# Antibody variants against a FeoB-type G domain-containing protein

The target was a FeoB-type G domain-containing protein: MKILLMGHPNVGKSVFFNRLTGANVIESNYSGTTVDYTRGYMSLEGKEVEVVDVPGTFSLDPKDKAEEVAVAMLKEAKDAYVICVIDSSKLERGLYLALQIIEEGYSVIIALNMDDVAEDKNIEIDNQKLEQILGVPVVSTIAVENIGISNVISRLKDAKPVDVEDITARGVGAA

The starting antibody Fv, numbered sequentially along each chain, was: VH: QVQLVQSGAEVKKPGASVKVSCKASGYTFTLYFMHWVRQAPGQGLEWMGYIFALIDATKYNEKFRGKATMTSDTSASTAYMELSSLRSDDTAVYYCARLAEIPGEDEYWGQGTTVTVSS VL: DIVMTQSPSTLSASVGDRVTITCKASQDVDTFLAWYQQKPGKAPKLLISDADYLQSGVPSRFSGSGSGTEFTLTISSLQPDDFATYFCQQYDSYPFTFGQGTKLEIK

A model of the two together, with the target as the first chain:
């Protein structure tokens, strides 16, 4: 089992990564590039699981080298679980990327990070409804405070590929 | 091709209400935020709020809380904005828009709906 | 609310001129700033997002720069089609807010 952390730049993804892996992390270069990334390990049900902090990207249509690396890393790991970290205060931005990853057939879980910032800006998100429509787990987190991280871990088992046609039907038909 | 087509111009008396519609086509309506922006005659633009139909979430500029009510009909891919207790200073063009929020994302605006409030 | 202040309010220029419009935010908005062009009777048209990202189909004579609280829209060589009103907009924090506009007029 391999876990990819994906998300936009500056969504708290590196803090999230550190909460999952602790102090023992490995910084690497992506082969043939100067693009750095971080990987580490976590224990899940007594087994060691690799976690990769993928370079930030806005979409799967890359605009620079770091985004190209992110897309390449995703494509190399077809059987990986993807934790898509979204800044809760800018939900539409994060959903754009998350939907692209879901469309590619990955097992996705959404971490709505910076829930405290969103609450301070009076942004309310119905996680249950979003999860119902998307068919993937949706968990609120405050990574800097280690809030919600264990819930993301416990929901990994519920992350499975979702047919995009089912998402469209649920969005139109109001499930 | 994405289109946002708004309802036609309205002339109202003070105290009445009006409901502006915005029909979306060419994309999955529920997966994007729909924003409302107004422009009074000869004035700048004011953001009024959004609706995110997927989870029935709304956010209002506090200036328009109680004045504007944003709703949607997902089966018709249509957003609505109702203005209540109209006054002459509610005279404006009202736009719906799917705003761009990441680099390279396209942005789409309705044609605008002129609401005129006069005695 | 974040106040967006544009200068100048009105700018007279000739075809071929280089013009600069500035926008100041009352708070740090990072790069979450857009520039719009609006012609009479038309909806606003997005020219630039994220302070400096030129939208598809917008001529390369348009450029944007800045971050934080100060931003600039530049048109390197004015064309007849560029005479319009220009707005900046921040989208860092709700409510989103627009500058008061800069009317670019033919001299």

All structures and binding outcomes were computed predictions, not measurements.

## Step 1: light-chain F32D

Light-chain F32D improved predicted affinity. The phenylalanine had rested against target K90 and R93, whereas aspartate formed salt bridges with both. These two positive side chains probably suited a negative partner better than an aromatic ring. The change was kept.

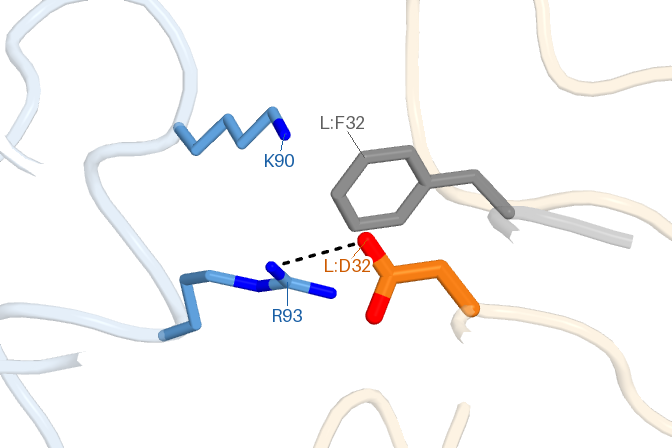
Light-chain F32D beside target K90 and R93, with the old side chain gray, the new one orange and target residues blue. These views use one predicted model apiece and draw its polar contacts as dashes; the discussion ignores those that don't recur across predictions.

## Step 2: heavy-chain L31E

With heavy-chain L31E, the antibody was predicted to bind worse than the best design so far. Leucine had only grazed target I167 and T168, and the variant could not be placed reliably. A charge may have been unwelcome beside this largely nonpolar surface. Leucine stayed.

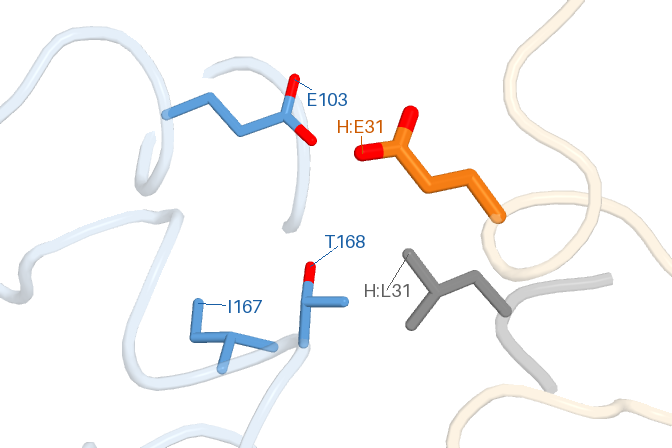
Heavy-chain L31E with target E103, I167 and T168.

## Step 3: heavy-chain F52Y

The heavy-chain F52Y variant bound far more tightly in the model and became the best design so far. Phenylalanine had touched target L91 and L95, while tyrosine packed against L95 alone. Its added hydroxyl showed no hydrogen bond to the target, so the contacts did not explain the large gain.

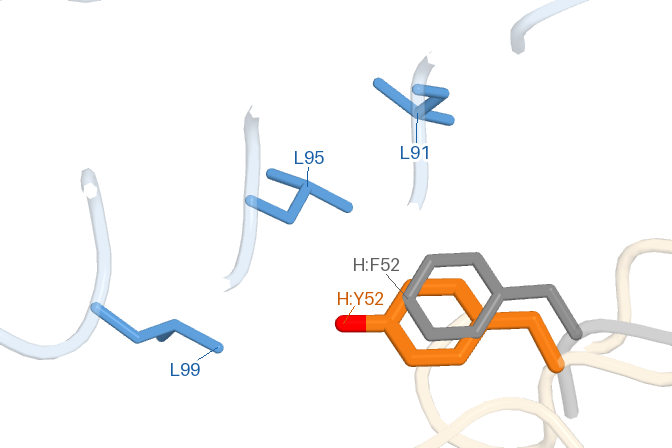
Heavy-chain F52Y with target L91, L95 and L99.

## Step 4: heavy-chain L31Y

The heavy-chain L31Y variant was expected to associate far less readily. In the best design so far, leucine lay against target L99 and T168. Tyrosine kept L99 and hydrogen-bonded to target E103, but heavy-chain T28 lost target T168, and heavy-chain I102 and E105 lost target Y96. Together with L31E, this suggested that the site favored a moderately sized nonpolar residue. Leucine again stayed.

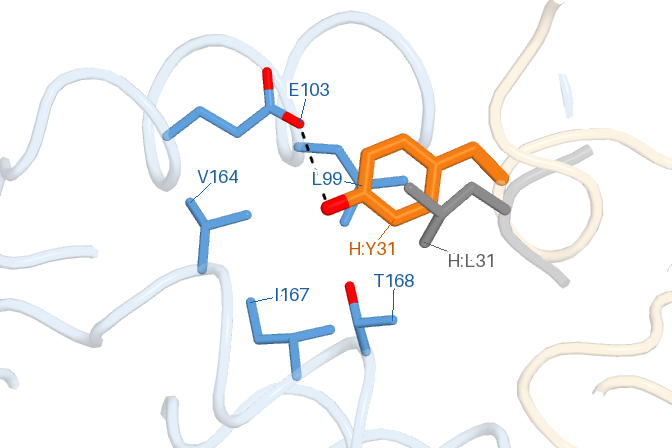
Heavy-chain L31Y with target L99, E103 and T168.

## Step 5: heavy-chain Y52R+G104M and light-chain D32L

Heavy-chain Y52R+G104M with light-chain D32L greatly weakened predicted affinity and was dropped. The changes removed the tyrosine on target L95 and the aspartate pairing with target K90 and R93, and enlarged a glycine that had no consistent partner. With no dependable binding geometry and several changes at once, the cause remained unresolved.

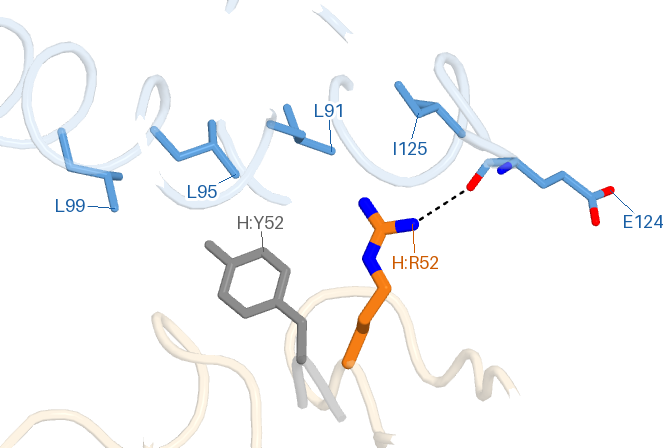
Heavy-chain Y52R with target L91, L95, L99, E124 and I125.

## Step 6: heavy-chain I55W

With heavy-chain I55W, modelled binding was far worse, so isoleucine stayed. Tryptophan preserved the packing on target K129 and L130 and the backbone hydrogen bond to K129, and also reached L95 and I133. However, heavy-chain Y52 lost target L95, heavy-chain H35 lost its hydrogen bond to target E92, and heavy-chain T28 left target T168. The bulky ring probably gained its contacts by displacing others.

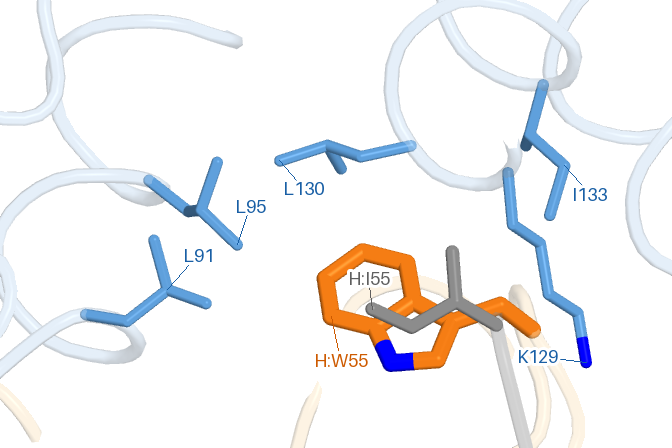
Heavy-chain I55W with target L95, K129, L130 and I133.

## Step 7: heavy-chain L54Q+D56K+I102L

The heavy-chain L54Q+D56K+I102L variant was predicted to bind far more weakly and was set aside. Beforehand, L54 had leaned on target I133, D56 had skimmed target K129, and I102 had nestled among target F58, R93 and Y96. The variant's placement was uncertain. Added polarity, reversed charge or altered side-chain branching could each have contributed.

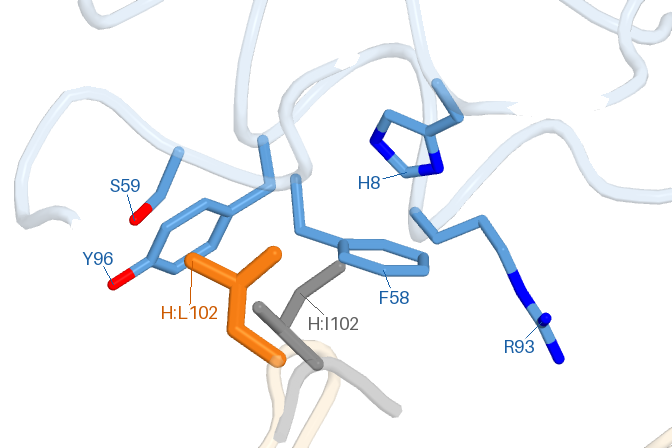
Heavy-chain I102L, overlaid on the earlier design's pose, with target F58, R93 and Y96.

## Step 8: heavy-chain F33R

The heavy-chain F33R variant was expected to associate less readily, so phenylalanine stayed. The ring had packed against target L91 and E92. Arginine formed a salt bridge with E92, and heavy-chain D56 gained one with target K129. Yet the L91 contact disappeared, as did the hydrogen bond from heavy-chain H35 to E92 and some packing on target K129 and T168. The new charge pairs apparently did not repay those losses.

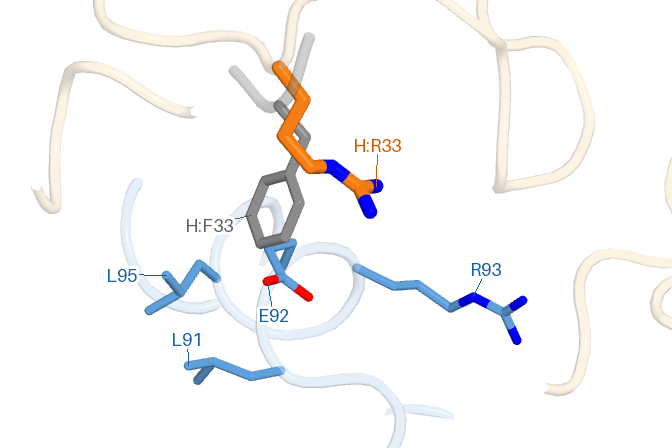
Heavy-chain F33R with target L91, E92, R93 and L95.

## Step 9: heavy-chain E101L

Heavy-chain E101L improved predicted affinity and was carried forward. This CDR-H3 glutamate had formed a salt bridge with target R93, but it also sat close to the negative target E92. Leucine packed against both, and heavy-chain F33 gained contact with target L95. Relief of the repulsion plausibly outweighed the lost bridge, and even charged residues offer carbon atoms to pack against.

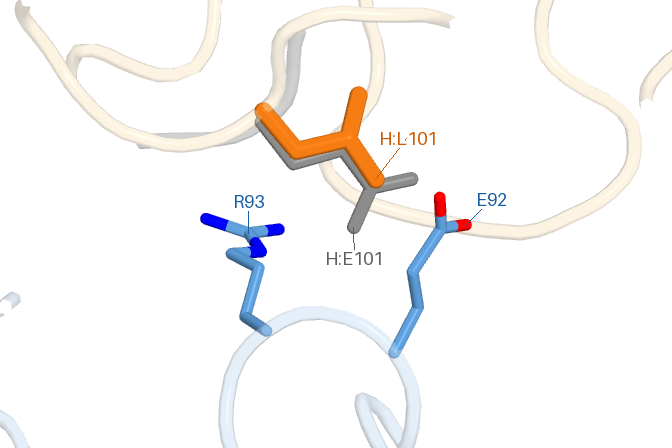
Heavy-chain E101L with target E92 and R93.

## Step 10: heavy-chain I102Y and light-chain D32E+D92W

With heavy-chain I102Y and light-chain D32E+D92W, computed binding was far worse, and none of the changes was kept. The antibody shifted on the target. Heavy-chain Y102 met target K90 and R93, giving up isoleucine's contacts with F58 and Y96. The light-chain salt bridges to target K90 and R93 vanished, as E32 paired with target K121 and W92 lay against it. Larger side chains may have fitted the earlier arrangement poorly, though none was tested alone.

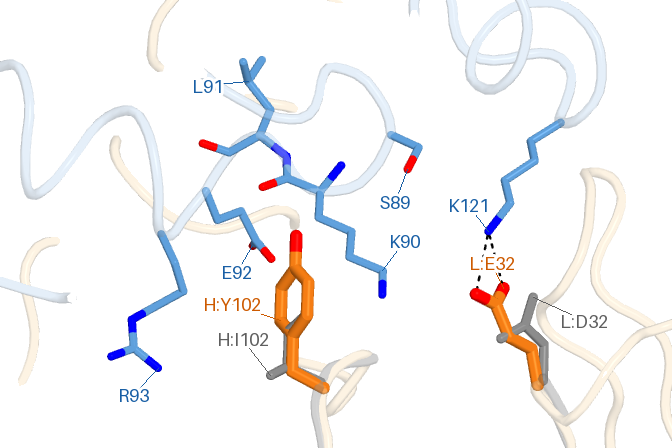
Heavy-chain I102Y and light-chain D32E with target K90, R93 and K121, the old binder overlaid on the new pose.

## Step 11: heavy-chain T28N+T30V+E105N

The heavy-chain T28N+T30V+E105N variant bound more tightly in the model and became the best design so far. At position 28, packing on target T168 gave way to a hydrogen bond. V30 settled against T168, where threonine had only brushed target G171 and V172. N105 retained glutamate's contact with target Y96, which heavy-chain Y32 now also touched. The gain could not be assigned to one change.

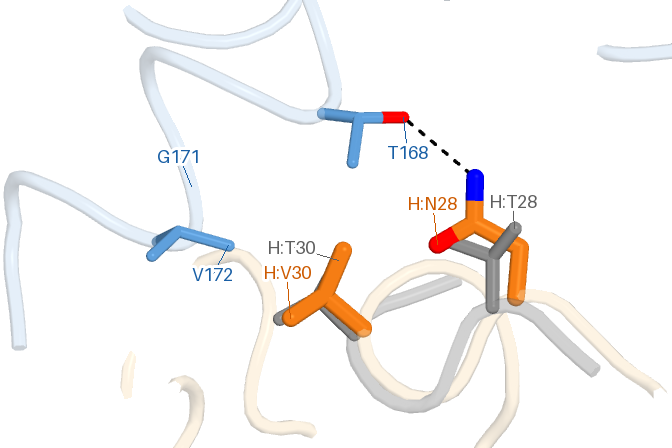
Heavy-chain T28N+T30V with target T168, G171 and V172.

## Step 12: light-chain S93T

The light-chain S93T variant was expected to associate about as readily as the best design so far. Both residues scarcely reached target K121, so the extra methyl group probably had little to act on. Serine stayed.

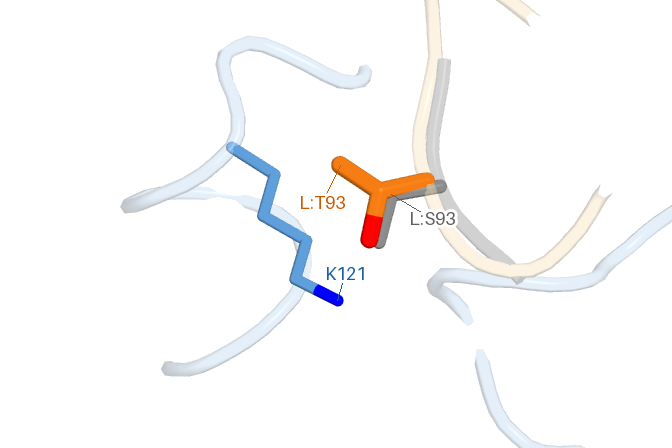
Light-chain S93T with target K121.

## Step 13: heavy-chain G104N

Heavy-chain G104N left predicted affinity essentially unchanged and was not adopted. Glycine had lightly touched target K63, while asparagine hydrogen-bonded to the backbone of target D61. Heavy-chain P103 also gained packing on K63, and heavy-chain N105 a hydrogen bond to target Y96. The new bonds may merely have offset the cost of taking polar groups out of water.

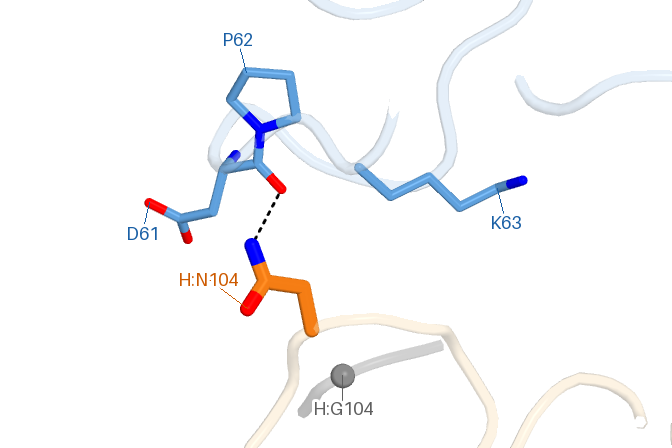
Heavy-chain G104N with target D61, P62 and K63.

## Step 14: heavy-chain N28V

With heavy-chain N28V, modelled binding was about the same. Valine replaced the hydrogen bond to target T168 with packing, suggesting that this bond was dispensable. Asparagine stayed.

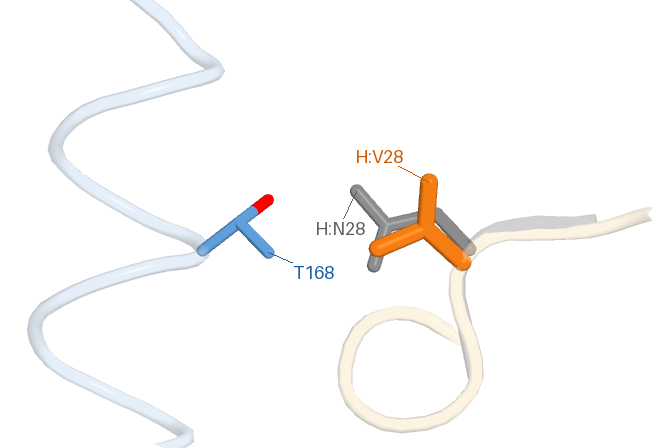
Heavy-chain N28V with target T168.

## The final design

The best design overall carried heavy-chain T28N+T30V+F52Y+E101L+E105N and light-chain F32D, and was predicted to bind far better than the start.

Its sequence was: VH: QVQLVQSGAEVKKPGASVKVSCKASGYNFVLYFMHWVRQAPGQGLEWMGYIYALIDATKYNEKFRGKATMTSDTSASTAYMELSSLRSDDTAVYYCARLALIPGNDEYWGQGTTVTVSS VL: DIVMTQSPSTLSASVGDRVTITCKASQDVDTDLAWYQQKPGKAPKLLISDADYLQSGVPSRFSGSGSGTEFTLTISSLQPDDFATYFCQQYDSYPFTFGQGTKLEIK

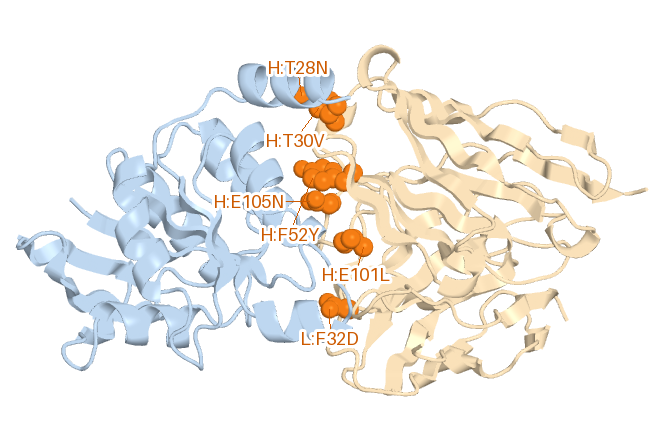
The final complex, with the target pale blue, the binder pale orange and side chains differing from the start as orange spheres.

## What this target wanted from a binder

The predictions favored charge matched to its surroundings. Aspartates at light-chain 32 and 92 engaged the basic patch of target K90 and R93. At heavy-chain 101, where target E92 was also close, neutral leucine was preferred to glutamate.

Along the target's helices, they favored aromatic rings at heavy-chain 33 and 52 beside target L95, especially tyrosine at 52, and aliphatic side chains at heavy-chain 31 and 55. Heavy-chain L54 on target I133 and heavy-chain I102 among target F58, R93 and Y96 extended this nonpolar contact, although neither was changed alone. Heavy-chain N28, V30 and N105 were favored as a group, while heavy-chain 28 and 104 and light-chain 93 tolerated the single changes tried.

The predictions argued against glutamate or tyrosine at heavy-chain 31, arginine at heavy-chain 33 and tryptophan at heavy-chain 55. A new hydrogen bond, salt bridge or larger ring did not improve modelled binding when established contacts were lost elsewhere.